Scientist: The target is damage-inducible protein YebG from Gammaproteobacteria: MAVEIEYVVVRNGEKKMTFASKKEAEAWDKMLDMAEALSDWLAESPVELDEAQREALGLFFAERKEDLQNLLRGGKRPDPEPKKTKGELKAVDAA

The starting minibinder is: SNEEEDIKLLIYLFLLLAEEAQNGSEEAIELAKPAIESFSKSENEALRRAGRALQKILDEIENS

Here is the predicted structure of the unmutated complex.
Amino acid sequence: MAVEIEYVVVRNGEKKMTFASKKEAEAWDKMLDMAEALSDWLAESPVELDEAQREALGLFFAERKEDLQNLLRGGKRPDPEPKKTKGELKAVDAA
Amino acid sequence: SNEEEDIKLLIYLFLLLAEEAQNGSEEAIELAKPAIESFSKSENEALRRAGRALQKILDEIENS
């Protein structure tokens, strides 16, 4: 018999996913935050998509945020960014 | 101003989607289809051009 620890991501009062690692659970939760932000941004865009399509696209892009960052960096000059000290980090690999 | 930046970002995101489709992602293909229809109907010329480019990529994937 063994003791196991599980980290449960809960959103809107519902269990969504269980992880053995706190780090993985927190990363997944942040990925879902990004997916929601992207979905909301798409709703304001001139592209006509229904809610389900926006949510699916938001998740798709959020799951691939590293590829998105690499694409933006590979084709562009780095932008100088003002220093930020707020408590949240976006997936940061700015130059 | 803001709309122009949003349009550029939209095109950029959907080029990433197309790259994933070319790499074999069925999910990317299915997600791209409704967006292509919307791009092609847009009053914005850049979005219409992007829609045509995306459709061409999907056609080539299905024909290869």

All structures and binding effects here are computed, not measured, and may be mistaken.

The first variant changes binder helix 1: Asp6 to Arg, Leu13 to Met and Leu16 to Phe. On the target, Asp6 hydrogen-bonds to Trp41, Leu13 touches Trp41, Phe61 and Leu68, and Leu16 meets Asp67, Leu68 and Leu71. Variant and start are predicted to bind about equally: true or false?

Colleague: False; the variant is predicted to bind better and becomes the parent sequence. Arg6 lies against target Trp41 and Ser45 without that hydrogen bond, Met13 keeps Trp41 and Phe61, and Phe16 adds Phe61 and Arg64. The larger ring may fill this patch better, though no edit can take sole credit.

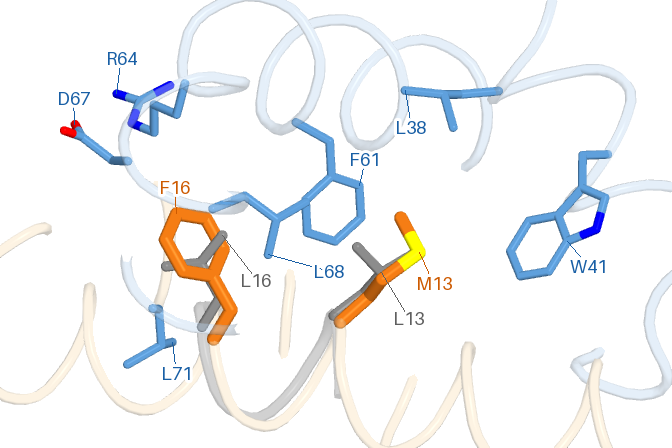
Binder Leu16 to Phe and Leu13 to Met, old side chains gray and new orange, with target residues including Trp41, Phe61 and Arg64 in blue. In every panel, a dashed line is a polar contact in that particular model; only those that persist from model to model count as bonds in the text.

Scientist: Next are Arg6 to Glu, Glu20 to Phe and, in helix 3, Leu47 to Ala. Arg6 touches target Trp41 and Ser45, Glu20 target Phe60 and Arg64, and Leu47 target Pro46. Would you agree that this is a better predicted binder?

Colleague: I disagree; it is predicted to bind far worse, with no reliable placement. Alanine may leave target Pro46 uncovered, but the other edits could matter as much.

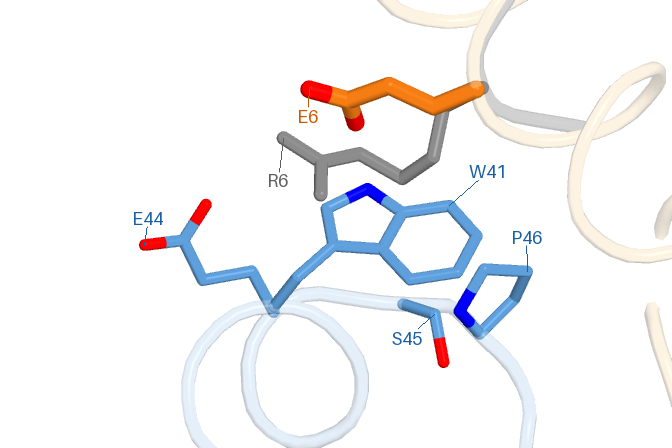
Binder Arg6 to Glu beside target Trp41, Glu44, Ser45 and Pro46.

Scientist: Binder Met13 and Phe16 share target Phe61, while Pro34 in helix 2 touches target Gln53. Do Met13 to Ile, Phe16 to Leu and Pro34 to Glu improve modelled binding?

Colleague: No, it becomes much worse, and the docking is uncertain. The starting design docks with Leu16, so that reversal alone seems an incomplete explanation.

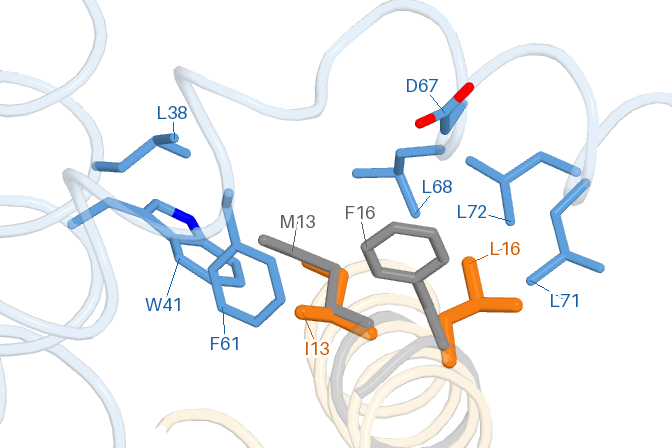
Binder Phe16 to Leu and Met13 to Ile, overlaid on the parent pose near target Trp41, Phe61 and Leu68.

Scientist: How do Glu27 to Met, Pro34 to Tyr and Phe39 to Tyr, all in helix 2, alter the interaction? Glu27 touches target Phe60 and forms a salt bridge with Arg64; the other two meet target Gln53 and Val47, respectively.

Colleague: The predicted interaction is greatly diminished, and no dependable arrangement emerges. Methionine cannot keep the salt bridge, and the tyrosines may crowd their neighbours.

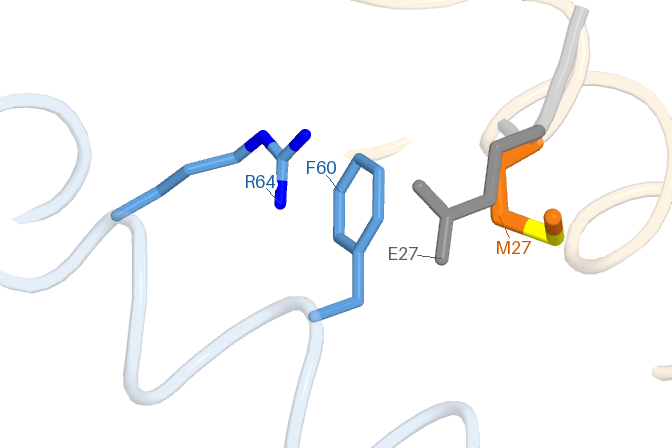
Binder Glu27 to Met, overlaid on the parent pose beside target Phe60 and Arg64.

Scientist: Do Arg6 to Phe, Phe16 to Ile and Glu27 to Asp damage the interface? The old residues' target partners include Trp41, Phe61 and Arg64, respectively.

Colleague: Yes, predicted binding suffers badly, leaving the new contacts unclear. Isoleucine and aspartate are shorter than what they replace, so lost reach is one possibility.

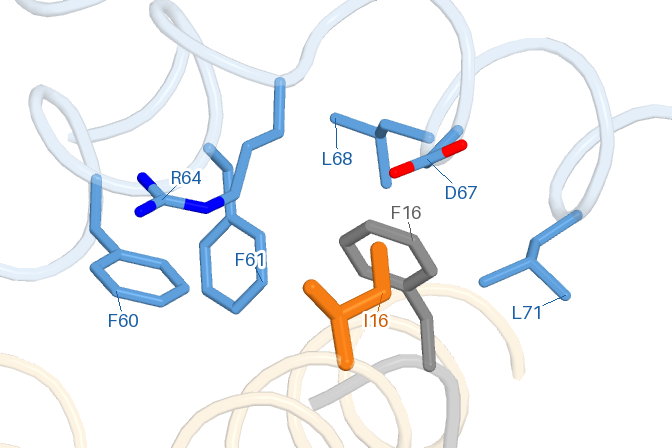
Binder Phe16 to Ile among target Phe61, Arg64, Leu68 and Leu71.

Scientist: Take Arg6 to Glu, Phe16 to Leu and Pro34 to Glu, at positions touching target Trp41, Phe61 and Gln53, respectively. Predicted binding matches the parent sequence: true or false?

Colleague: False; it is predicted to be far weaker, without a trustworthy pose. Added negative charge may suit this acidic stretch of the target poorly, though the edits cannot be separated.

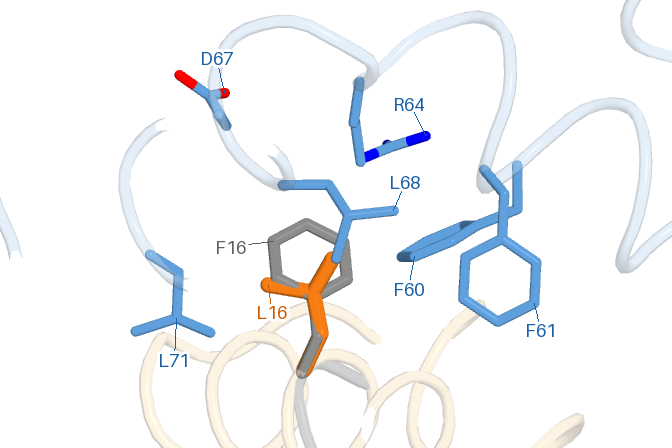
Binder Phe16 to Leu, overlaid on the parent pose near target Phe61, Arg64 and Leu68.

Scientist: Binder Ser25, in a loop, only grazes target Phe60. Ser25 to Ile gives a better predicted binder: agree or disagree?

Colleague: Disagree; modelled binding is much worse, and the binder has no clear placement. So slight a contact doesn't explain this. Perhaps the loop needs a small or polar residue to turn properly.

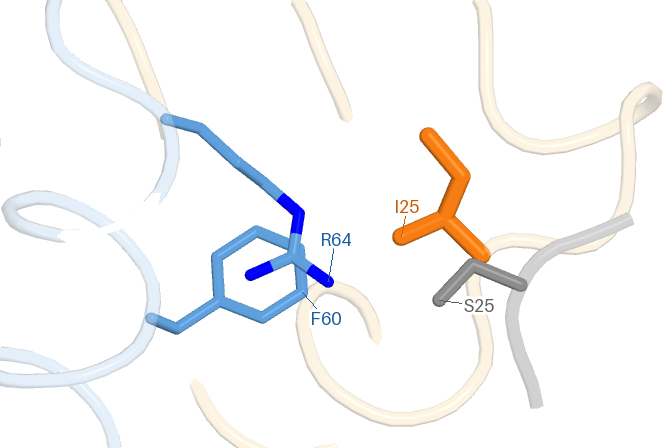
Binder Ser25 to Ile, overlaid on the parent pose near target Phe60 and Arg64.

Scientist: Phe14 in binder helix 1 rests against target Leu57. Is Phe14 to Ile expected to make the binder stick better?

Colleague: No, it is expected to bind worse. Ile14 makes no lasting target contact, although binder Phe16 gains target Phe60, and binder Leu17 gains target Leu57 and Phe61. The ring probably spans a gap that isoleucine cannot.

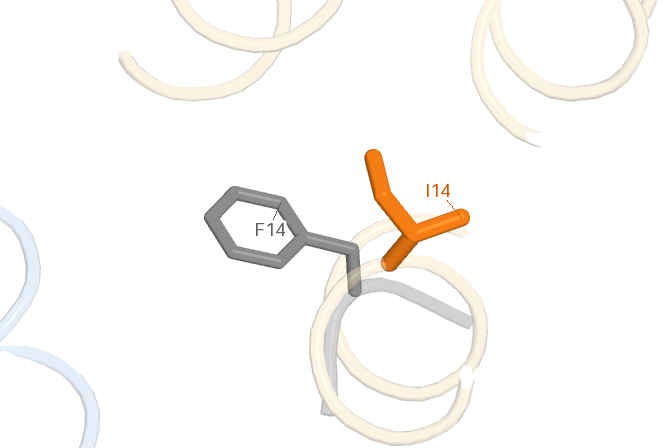
Binder Phe14 to Ile, with the parent binder overlaid on the new pose.

Scientist: Glu19, also in helix 1, just brushes target Leu71. How does Glu19 to Gln alter the interaction?

Colleague: It leaves predicted binding about the same, so the parent sequence stays. Gln19 has no consistent target partner, suggesting that this peripheral charge matters little.

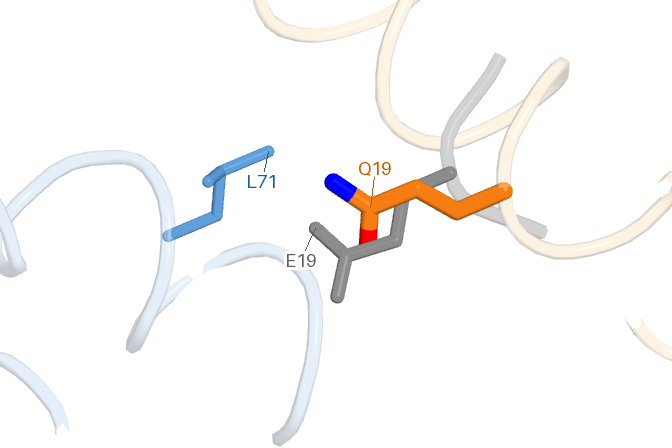
Binder Glu19 to Gln near target Leu71.

Scientist: Binder Leu10 nestles against target Trp41, Ser45, Pro46 and Val47, Glu27 pairs with target Arg64, and Phe39 meets target Val47. Do Leu10 to Phe, Glu27 to Asp and Phe39 to His harm the interface?

Colleague: Yes, computed binding falls sharply, with no credible docking. Phenylalanine may overfill the leucine's space while histidine offers a more polar surface, but neither is tested alone.

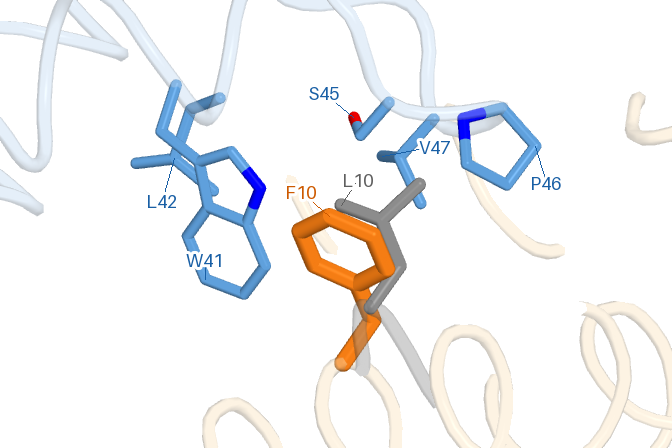
Binder Leu10 to Phe among target Trp41, Ser45, Pro46 and Val47.

Scientist: Binder Leu47 touches target Pro46 from helix 3. Leu47 to Ile leaves predicted binding about equal: true or false?

Colleague: True, about equal in the prediction, and the edit is not kept. Ile47 touches target Pro46 and Val47, but binder Arg6 loses target Ser45, binder Leu10 loses Pro46, and binder Glu27 nears the like-charged target Glu63. These changes may cancel out.

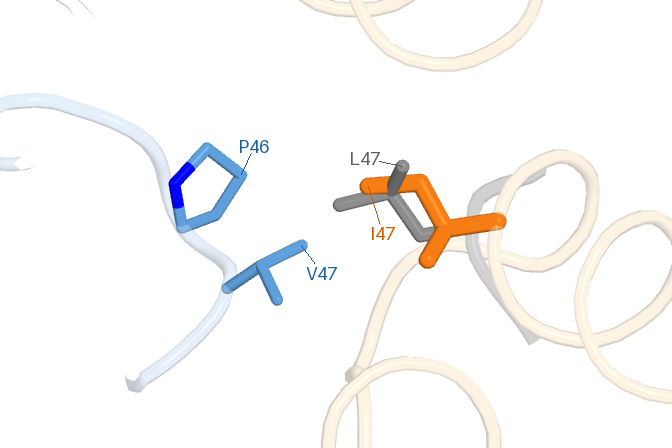
Binder Leu47 to Ile beside target Pro46 and Val47.

Scientist: Now Phe16 to Ile, Leu17 to Ile and Glu19 to Phe, in helix 1. Phe16 covers the patch around target Phe61, Leu17 touches target Phe60, and Glu19 skims target Leu71. Predicted binding improves: agree or disagree?

Colleague: Disagree; it is predicted to drop steeply, and the contacts are unresolved. Isoleucine branches close to the backbone, so two in a row might disturb the helix or its fit.

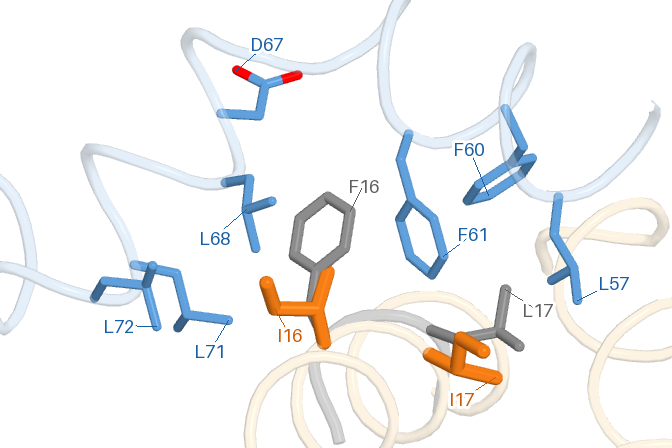
Binder Phe16 to Ile and Leu17 to Ile, overlaid on the parent pose near target Leu57, Phe60 and Phe61.

Scientist: Tyr12 in binder helix 1 leans on target Leu72. Does Tyr12 to Lys help the binder stick in the model?

Colleague: Yes, predicted binding improves, and this becomes the parent sequence. Lys12 still touches Leu72, so the contacts don't explain the gain. Its hydrocarbon stem may preserve the packing while its charge complements an acidic target.

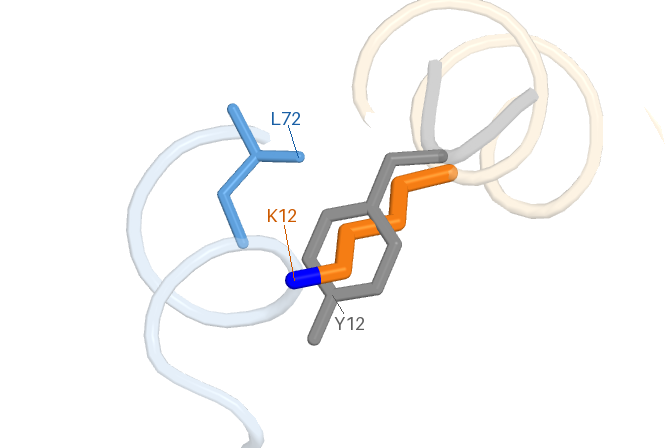
Binder Tyr12 to Lys beside target Leu72.

Scientist: And how does Leu10 to Lys, on the same helix, alter the interaction? Leu10 sits against target Trp41 and the loop from Ser45 to Val47.

Colleague: The modelled interaction is severely weakened, with no convincing pose. This spot is probably sheltered from water, making a charge costly to bury.

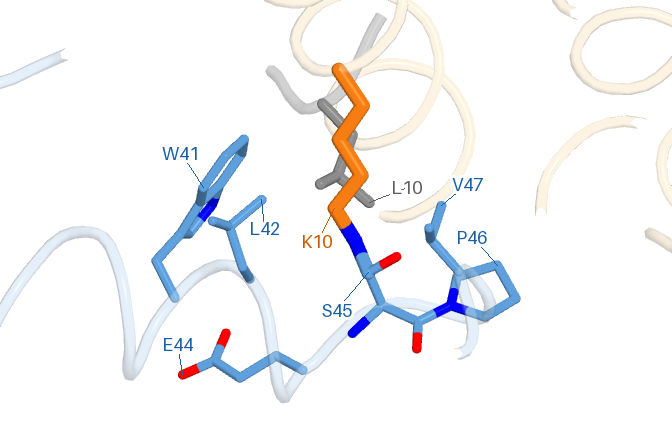
Binder Leu10 to Lys among target Trp41, Ser45, Pro46 and Val47.

Scientist: Do Leu17 to Val, Gln22 to Trp and Ala35 to Phe damage the interface? In helix 1, Leu17 touches target Phe60 and Gln22 has no regular partner; in helix 2, Ala35 hardly reaches target Leu49.

Colleague: Yes, binding is predicted to suffer. The binder shifts, with Val17 on target Phe60 and Phe61, Trp22 on Lys84, and Phe35 on Val47, Leu49 and Leu57. Binder Phe16 gains target Phe60, but binder Phe14 and Leu47 lose target Leu57 and Pro46, respectively. The added bulk may displace more useful packing.

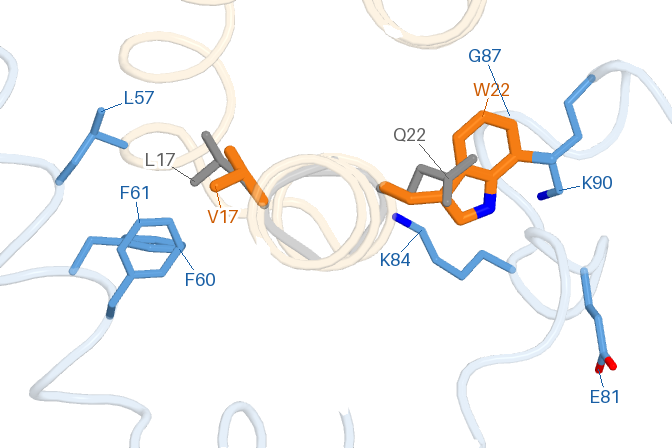
Binder Leu17 to Val and Gln22 to Trp near target Phe60, Phe61 and Lys84, with the parent binder overlaid on the new pose.

Scientist: Consider Phe16 to Asp, Gln22 to Asp and Ser38 to Lys. Phe16's target partners include Phe61 and Asp67, and Gln22 has none. Ser38, in helix 2, touches target Val47 and hydrogen-bonds to the Glu48 backbone. Predicted binding holds level: true or false?

Colleague: False; it is computed to be far worse, and the placement is unreliable. Asp16 would bring a charge into a largely hydrophobic patch, and Lys38 may forfeit the hydrogen bond.

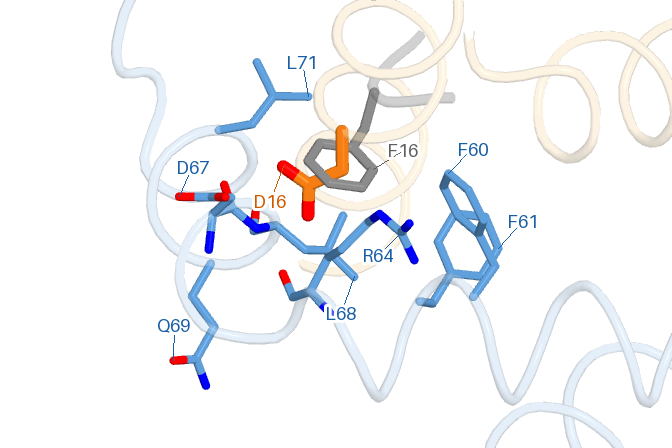
Binder Phe16 to Asp, overlaid on the parent pose near target Phe61, Asp67 and Leu68.

Scientist: Next come Ala32 to Leu and Pro34 to Ile in helix 2, with Asn44 to His in a loop. Only Pro34 steadily touches the target, at Gln53. This is a better predicted binder: agree or disagree?

Colleague: Agree, it is predicted to bind better and becomes the parent sequence. Ile34 keeps Gln53, His44 reaches target Pro46, and Leu32 stays off the interface. Binder Met13 gains target Leu72, while binder Leu31 and Ser38 lose packing against target Ala56 and Glu48, respectively. Replacing proline may steady the helix, and the histidine contact may help, but their shares are unknown.

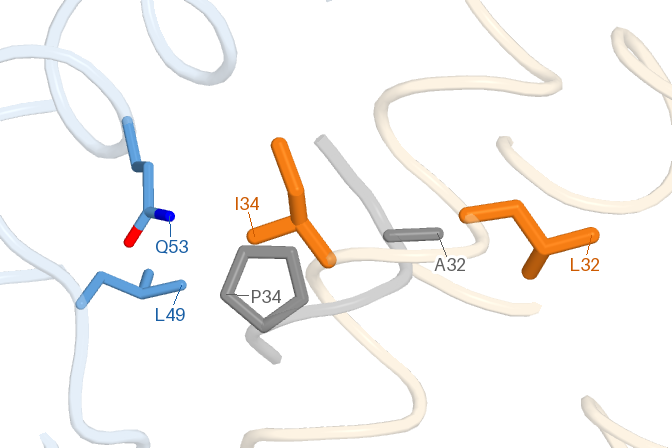
Binder Pro34 to Ile and Ala32 to Leu, with target Leu49 and Gln53.

Scientist: Binder Phe16 contacts target Phe61, Arg64, Asp67, Leu68 and Leu71. Does Phe16 to Glu strengthen predicted binding?

Colleague: No, predicted binding is far worse. Glu16 holds none of those contacts, and binder Met13 and Phe14 lose target Leu72 and Leu42, respectively. Glutamate probably cannot replace the ring's hydrophobic surface and may be repelled by Asp67.

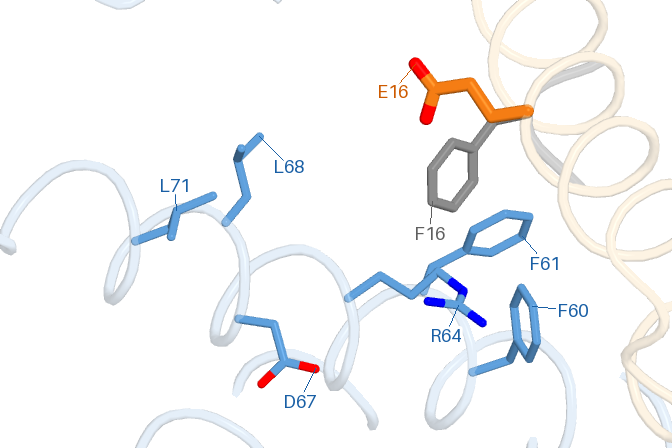
Binder Phe16 to Glu with target Phe61, Arg64, Asp67, Leu68 and Leu71.

Scientist: Which design comes out best overall?

Colleague: The one carrying Asp6 to Arg, Tyr12 to Lys, Leu13 to Met, Leu16 to Phe, Ala32 to Leu, Pro34 to Ile and Asn44 to His. It is predicted to bind far better than the start, with a confidently modelled interface. Its sequence is: SNEEERIKLLIKMFLFLAEEAQNGSEEAIELLKIAIESFSKSEHEALRRAGRALQKILDEIENS

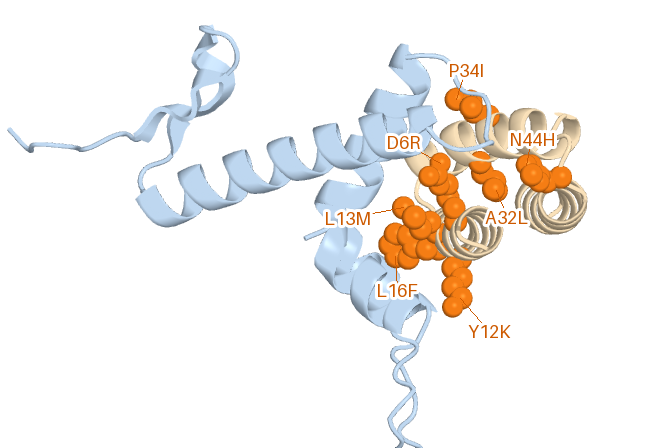
The final complex, target pale blue and binder pale orange, with side chains that differ from the start as orange spheres.

Scientist: What does this target want from a binder?

Colleague: The predictions favor a hydrophobic face on binder helix 1: Leu10 against target Trp41 and the following loop, Phe14 reaching target Leu42 and Leu57, and Phe16 covering the patch around target Phe61 and Leu68. Single edits support those choices, along with lysine over tyrosine at binder position 12 and serine over isoleucine at 25.

Binder Arg6, Met13, Leu32, Ile34 and His44 are favored only as parts of groups. In the final model, binder Leu17, Glu20, Glu27, Ala28 and Leu31 surround target Phe60, while binder Ser38, Phe39 and Leu47 hold the target loop through a hydrogen bond and nonpolar packing. The predictions argue against lysine at binder position 10, an acid at 16, trading the ring at 14 for isoleucine, and assuming that extra contacts make a better fit.